# Editing a minibinder against a fructose-family PTS IIA component

The binder covers a largely helical surface on its target, the IIA component of a fructose-family phosphotransferase system (PTS) from Bacillales. This surface mixes nonpolar and polar side chains and takes in nearby strand and loop residues.

Target sequence: MNYIIAAHGRYAQEVKNSCQMITGQTTNIAAVTFTEDMGVTDVLESYNAVYSPENETVIIVDIVGGTPCNAAQMFRAKYPEIKIVSGLSLGLIIPLSLGESLEGAIIGAQENIQFVELKANNSTVSDDGEEED

Starting binder, 65 residues: SRTNREVALEVVLEVKEEEGITSEQAAEILEMFLDFAPDITEEESVKEAGRTFALGAARDALNPV

Predicted complex (target, then binder):
């Protein structure tokens, strides 16, 4: 499974760099950059430059409806089997770099977006405010 | 009978009407598709690929972000 990650600015490259720092495993991940001086055809050319037909490919973009996403849809016209996923994040890419399934990684990433509880000790939800004590 | 250009133009014009792009934008999209996928020659494959390409390109032209 080959992953192409694409986003505005340096985001995709820095997600890849962070993934490399944590897992040491990014050889199946290629980063594509979209900047203000680029158009959709520049991104399309970048996809073509990193695409390898030898393995199944997934394109992961930062947001739905942005130029990286639209270029991915254009690219899929030639390679209709390519899957496109939005919501690029470190929490999504880490499990993928380790060989976990795409569907499982998507579910895990969604579940990992949560409030982090600061009171992991013995306290209960009911009470600090109106205490009494 | 029908060339890839003629078939692709038909689907690009359908997308133009659906998405509300200009004739200039549609003409640019047609050329981009023909340049990107010259080896797709079977008529139904040209229609399918042309439509997929044109939808992505049209939406980008309307809101390039």
């Amino acid at each position: 499974m080959n992953y192409i990650i694409a986003a505005h600015g340096r985001y995709a490259q820095e997600v890849k760099n962070s993934c490399q720092m944590i897992t040491g495993q990014t050889t199946n991940i290629a980063a594509v950059t979209f900047t203000e001086d680029m158009g959709v055809t520049d991104v399309l050319e970048s996809y073509n430059a990193v695409y390898s037909p030898e393995n199944e490919t997934v394109i992961i973009v930062d947001i739905v409806g942005g130029t990286p996403c639209n270029a991915a849809q254009m690219f899929r016209a030639k390679y209709p089997e390519i899957k496109i996923v939005s919501g690029l994040s470190l929490g999504l890419i880490i499990p993928l770099s380790l060989g976990e399934s795409l569907e499982g990684a998507i579910i895990g990433a969604q579940e990992n977006i949560q409030f982090v509880e600061l009171k992991a000790n013995n306290s209960t939800v009911s009470d600090d405010g109106e205490e009494e004590d | 009978s029908r060339t890839n250009r003629e078939v692709a133009l038909e689907v690009v014009l359908e997308v133009k009407e659906e998405e509300g792009i200009t004739s200039e934008q549609a003409a640019e999209i047609l050329e981009m598709f023909l340049d990107f996928a010259p080896d797709i020659t079977e008529e139904e494959s040209v229609k399918e690929a042309g439509r997929t390409f044109a939808l992505g390109a049209a939406r980008d032209a309307l809101n390039p972000v």

Every structure and binding outcome here is computed, and none is measured. Each trial edits the parent, meaning the best design so far, and is compared with it. Edits are always to the binder.

## Trial 1: T52Q, F53I and R59N

How would binding shift if the binder took on T52Q, F53I and R59N?

Prediction: It would likely weaken greatly, so the parent stays. In binder helix 3, Thr52 rests on target Ala77, Phe53 lies against target Leu44, Met74 and Ala77, and Arg59 grazes target Asn70 and Gln73. The variant cannot be placed reliably on the target. Lost aromatic packing is a plausible cause, but this trial cannot separate the edits.

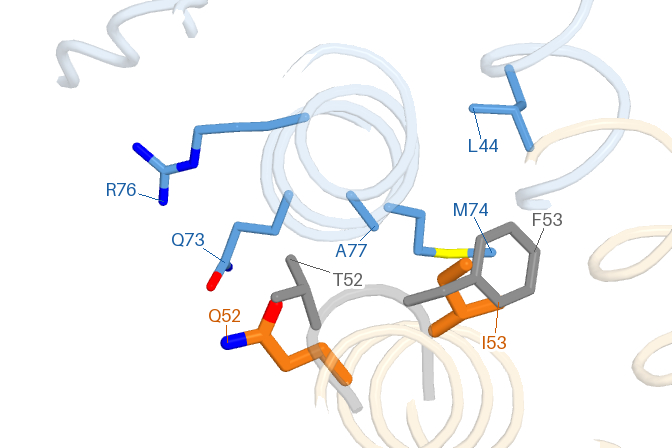
F53I and T52Q, with old side chains gray, new ones orange, and target Leu44, Gln73, Met74, Arg76 and Ala77 blue. Throughout, dashed lines are the polar contacts of just the one model drawn; the text goes by what most predictions agree on, which may be fewer bonds.

## Trial 2: A49L

Following A49L, how does the binder compare with the parent?

Prediction: It is expected to bind far worse, and the edit is dropped. Ala49, in binder helix 3, sits against target Ala77. With leucine, no dependable bound arrangement emerges, suggesting that the helices approach too closely here for a larger side chain.

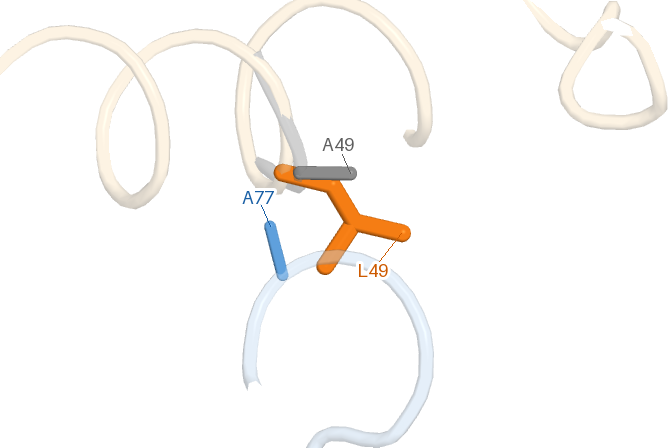
A49L beside target Ala77.

## Trial 3: G56A

Is the G56A variant worth pursuing for binding?

Prediction: Yes, its modelled binding is better, and it becomes the parent. Gly56, in binder helix 3, only brushes target Asn70, Gln73 and Met74, whereas alanine settles against Gln73 and Met74. The added methyl probably fills a small gap, and may also steady the helix.

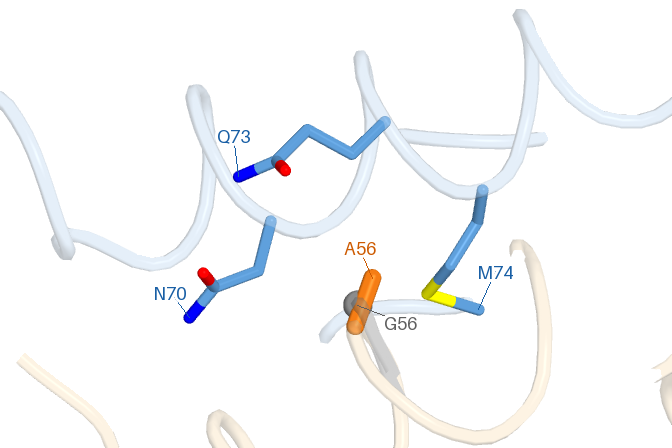
G56A with target Asn70, Gln73 and Met74.

## Trial 4: M32R

Is the M32R variant expected to bind more tightly than the parent?

Prediction: No, much less tightly, so methionine stays. Met32, in binder helix 2, leans on target Thr41, while arginine forms a hydrogen bond to it instead. That bond may not repay the cost of drawing a charged group partly out of water.

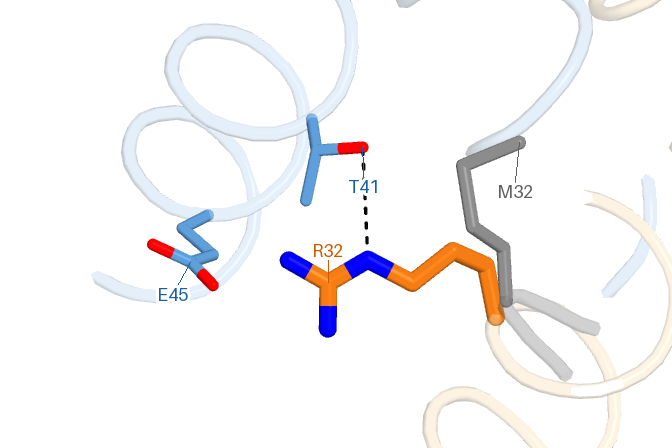
M32R with target Thr41 and Glu45.

## Trial 5: I40E

Is the computed effect of I40E on affinity enhancing, neutral or detrimental?

Prediction: Strongly detrimental, and the edit is discarded. Ile40, in a binder loop, lies against target Lys78. Glutamate makes no lasting target contact, although binder Ala56 gains one with target Asn70. Isoleucine probably suits the hydrocarbon stretch of the lysine, and an opposite charge appears to be no substitute.

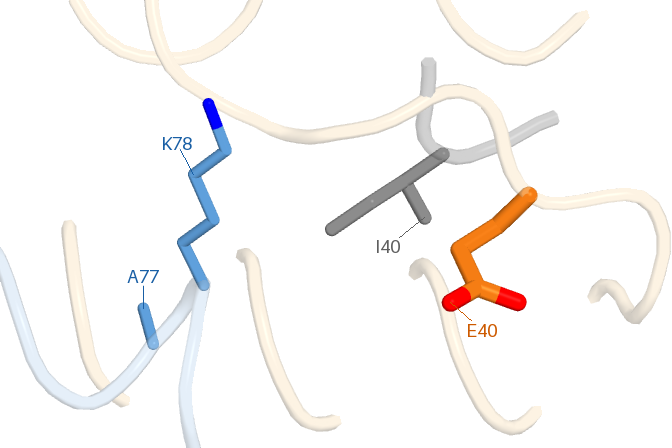
I40E with target Ala77 and Lys78.

## Trial 6: V65P

Does predicted binding get worse or better with V65P?

Prediction: Much worse, most likely, so the parent stands. The backbone of Val65, the binder's last residue, forms hydrogen bonds with target His8 and Thr67, including the Thr67 backbone. Proline trades these for contact with target Phe34, and binder Asp60 loses its packing against target Thr67. Proline's rigid ring and missing amide hydrogen could explain the loss.

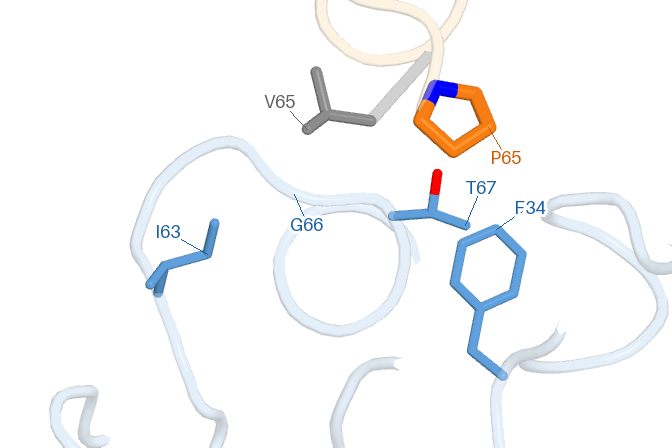
V65P with target Phe34, Ile63, Gly66 and Thr67.

## Trial 7: D60N

How would binding shift if the binder took on D60N?

Prediction: It would probably strengthen, and the edit is carried forward. Asp60, in binder helix 3, touches target Val40, Thr67 and Asn70 and forms hydrogen bonds to the last two. Asparagine keeps the Val40 and Asn70 packing and the Thr67 bond. A neutral amide may be easier to bury in this parent, but the contacts do not explain the gain.

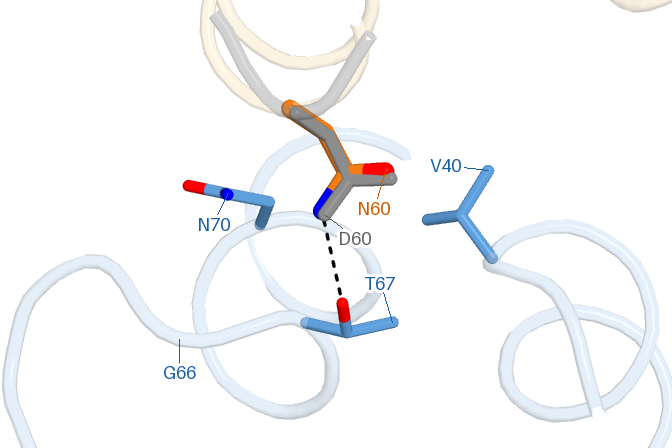
D60N with target Val40, Gly66, Thr67 and Asn70.

## Trial 8: E48K, L55V and A56P

Following E48K, L55V and A56P, how does the binder compare with the parent?

Prediction: It is expected to bind better, and all three edits enter the parent. All lie in binder helix 3, where positions 48 and 55 have no persistent target contact before or after. Pro56 keeps alanine's contacts with target Gln73 and Met74 and adds Asn70. Binder Thr52 also reaches target Arg76, while binder Asp39 loses a salt bridge to target Lys78. Proline often strains a helix, yet its compact ring may fit this spot. No single edit can take the credit.

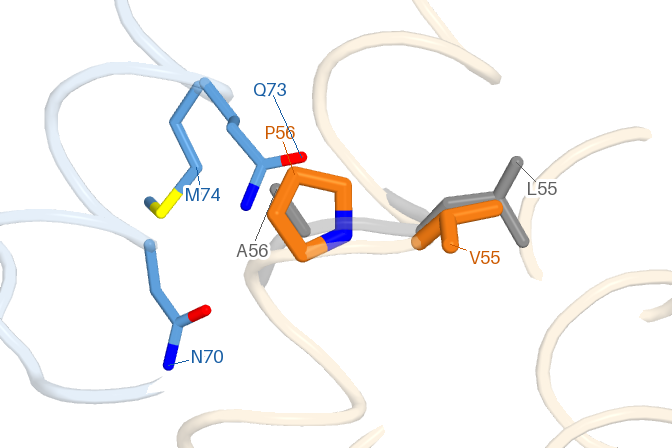
A56P and L55V with target Asn70, Gln73 and Met74.

## Trial 9: T22S, P56A and N60D

Is a variant with T22S, P56A and N60D worth pursuing?

Prediction: No, its modelled binding is worse, and the parent is retained. Binder loop position 22 stays off the target, and Asp60 makes the same contacts as Asn60. Ala56 keeps target Gln73 but loses Asn70 and Met74. Binder Thr52 leaves target Arg76, and binder Asp39 regains its salt bridge to target Lys78. The contacts point to the loss of proline, though that edit is not isolated.

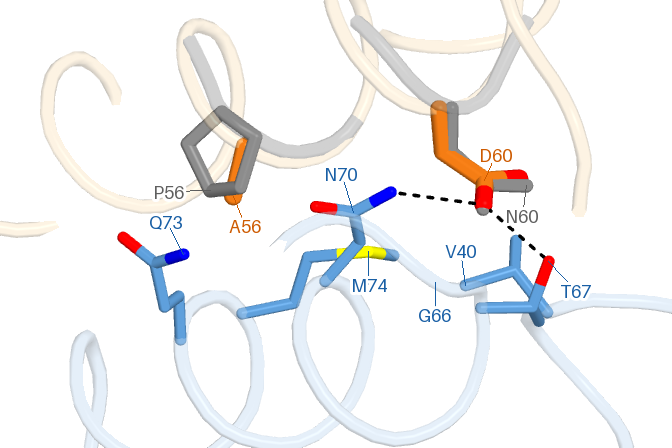
N60D and P56A with target Val40, Thr67, Asn70, Gln73 and Met74.

## Trial 10: M32R

Is M32R expected to make the current parent bind more tightly?

Prediction: No, less tightly, and it is set aside. This time arginine rests against target Thr41 as methionine does, but binder Asn60 loses its packing with target Thr67. A setback in two different parents suggests that a long, charged side chain suits this helix 2 position poorly.

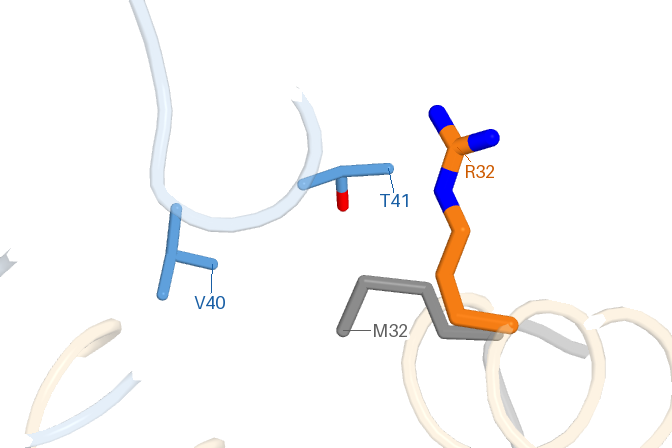
M32R with target Val40 and Thr41.

## Trial 11: P56Q

Is the computed effect of P56Q on affinity enhancing, neutral or detrimental?

Prediction: Highly detrimental, so proline stays. Binder Pro56 nestles against target Asn70, Gln73 and Met74, whereas glutamine contacts only Gln73, adding a hydrogen bond there. Binder Thr52 and Asn60 lose their packing with target Arg76 and Thr67, respectively, although binder Asp39 recovers its salt bridge to target Lys78. A compact fit seems to matter more here than added polar bonds.

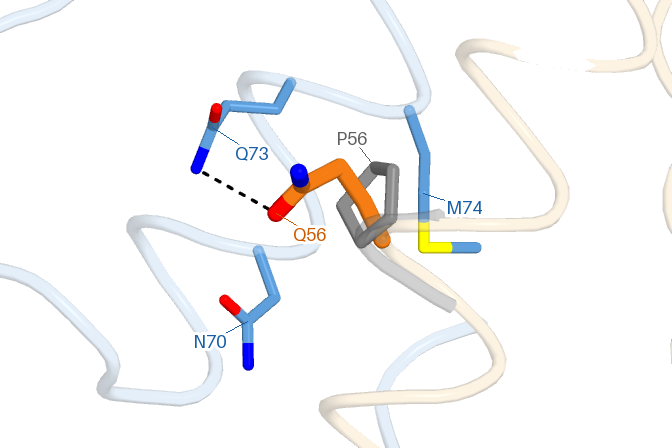
P56Q with target Asn70, Gln73 and Met74.

## Trial 12: S45E

Does predicted binding get worse or better with S45E?

Prediction: Most likely neither, and the edit is not kept. Neither serine nor glutamate at this position in binder helix 3 engages the target consistently, so the new charge probably remains in water.

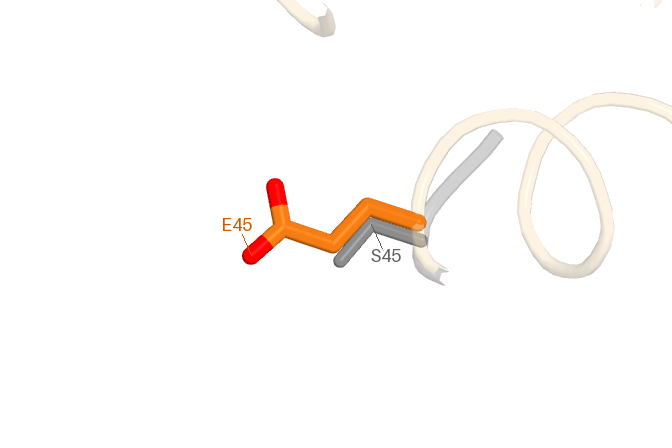
S45E, with no target residue close enough to draw.

## Trial 13: F36D

How would binding shift if the binder took on F36D?

Prediction: It would likely weaken sharply, so phenylalanine stays. Phe36, in binder helix 2, fits against target Leu44, Phe75 and Lys78, and its backbone forms a hydrogen bond to Lys78. Aspartate retains only Leu44 and gains a hydrogen bond to target Asn48. Binder Pro38 now meets target Lys78, but binder Ala49 parts from target Ala77. A short, charged group is probably a poor replacement for a ring on this oily patch.

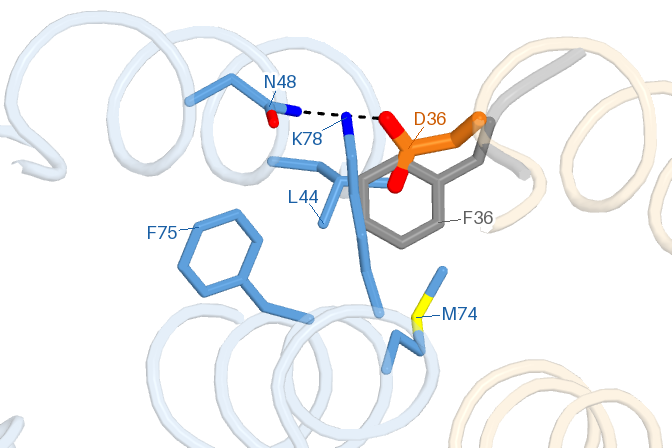
F36D with target Leu44, Asn48, Met74, Phe75 and Lys78.

## Trial 14: N60D

Following N60D alone, how does the binder compare with the parent?

Prediction: It is expected to bind comparably, and asparagine stays. Both residues touch target Val40, Thr67 and Asn70, with hydrogen bonds to the last two. Asparagine's advantage in trial 7 therefore seems to depend on the parent, and N60D alone is unlikely to explain trial 9.

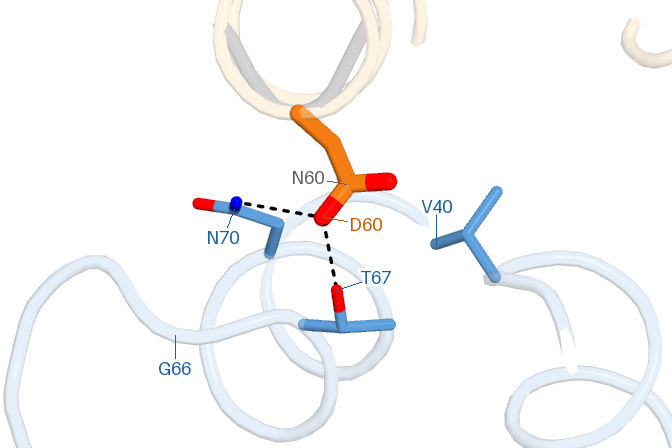
N60D with target Val40, Gly66, Thr67 and Asn70.

## Trial 15: F53I

Is the F53I variant worth pursuing for binding?

Prediction: No, its modelled binding is far worse, and it is dropped. Binder Phe53 spans target Leu44, Met74 and Ala77, but isoleucine misses Leu44. Binder Phe36 also loses its backbone bond to target Lys78, and binder Ala49 its contact with target Ala77. Being nonpolar is apparently not enough without the ring's reach. This edit could by itself account for trial 1.

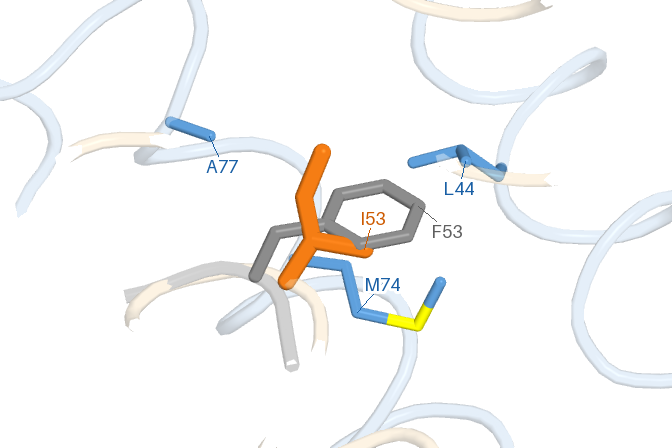
F53I with target Leu44, Met74 and Ala77.

## Trial 16: S23D

Is the S23D variant expected to bind more tightly than the parent?

Prediction: Yes, more tightly, and it becomes the parent. Position 23, at the start of binder helix 2, has no stable target contact as serine or aspartate, so contacts do not explain the gain. One possibility is that a negative charge stabilizes the helix's amino end.

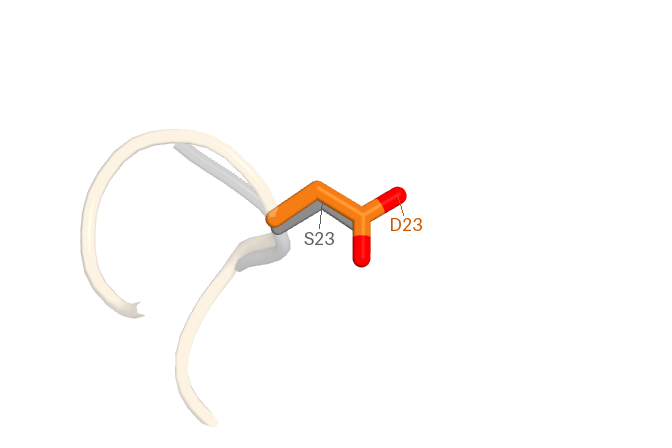
S23D, with no target residue near enough to show.

## Trial 17: M32V

Is the computed effect of M32V on affinity enhancing, neutral or detrimental?

Prediction: Neutral, so the parent is unchanged. Binder Met32 now only skims target Val40 and Thr41, and valine makes similarly light contact with target Thr41 and Leu44. Methionine's length appears to be dispensable.

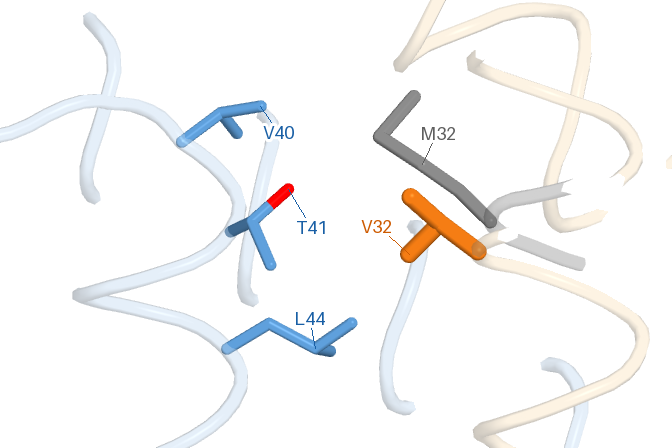
M32V with target Val40, Thr41 and Leu44.

## Trial 18: N60D

Does predicted binding get worse or better with N60D, now that the parent carries S23D?

Prediction: Most likely neither, and asparagine remains. Aspartate keeps the packing against target Val40, Thr67 and Asn70 and the hydrogen bond to Thr67, and adds a bond to Asn70. Binder Val65 gains a backbone bond to target Thr67, while binder Thr52 loses target Arg76. These changes may offset one another.

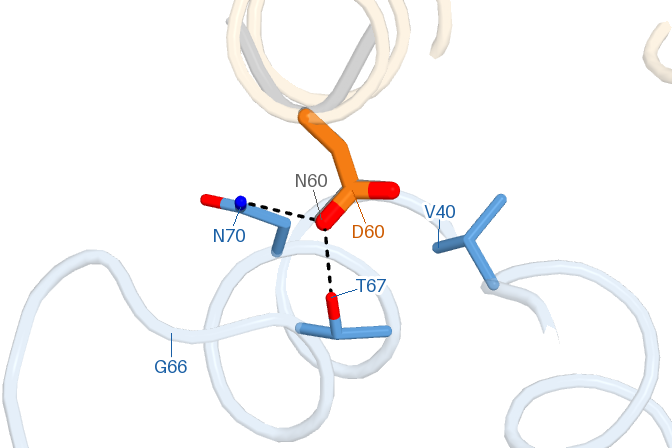
N60D beside target Val40, Gly66, Thr67 and Asn70.

## Trial 19: M32L

How would binding shift if the binder took on M32L?

Prediction: It would probably not shift, and the edit is not adopted. Leucine sits against target Thr41, where methionine only grazes Val40 and Thr41. Together with the valine and arginine results, this suggests that binder position 32 accepts varied nonpolar shapes more readily than a positive charge.

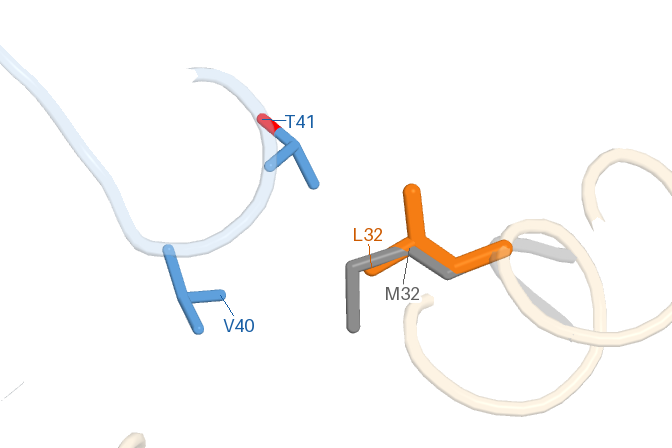
M32L with target Val40 and Thr41.

## Which design comes out best?

The trial 16 design does. It carries S23D, E48K, L55V, G56P (by way of alanine) and D60N. It is predicted to bind far better than the starting binder, and its interface is modelled with confidence.

Final sequence: SRTNREVALEVVLEVKEEEGITDEQAAEILEMFLDFAPDITEEESVKKAGRTFAVPAARNALNPV

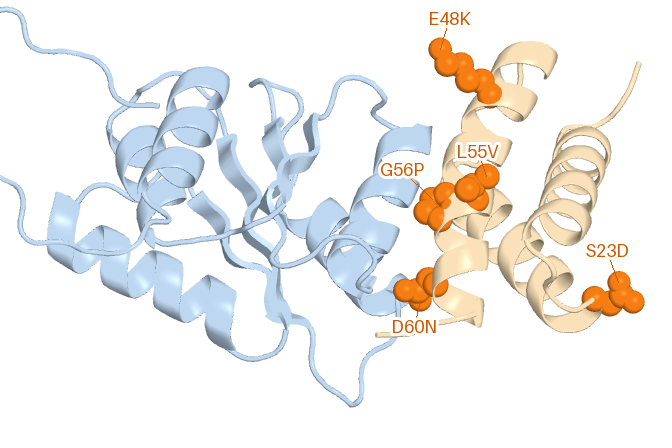
The whole final complex, with the target pale blue, the binder pale orange, and side chains that differ from the start as orange spheres.

## What does this target want from a binder?

The predictions favor aromatic rings at binder positions 36 and 53, together covering target Leu44, Met74, Phe75, Ala77 and Lys78. Beside them they favor a small Ala49 against target Ala77 and a nonpolar Ile40 near target Lys78. Binder Thr52 and Ala57 also line this patch, though neither is tested alone.

At binder position 56, they favor a compact side chain facing target Asn70, Gln73 and Met74. Alanine beats glycine and proline beats glutamine, while proline's advantage over alanine appears only alongside other edits. Binder position 60 can bond to target Thr67 with asparagine or aspartate, asparagine doing at least as well, and position 65 is best left with a backbone free to bond to target His8. Away from the interface, binder Asp23 is also favored.

The predictions disfavor extra bulk at binder position 49, a negative charge at 36 or 40, isoleucine at 53, glutamine at 56 and proline at 65. At position 32 they accept methionine, valine or leucine but penalize arginine. Overall, they favor preserving close nonpolar packing over trading it for a new hydrogen bond or salt bridge.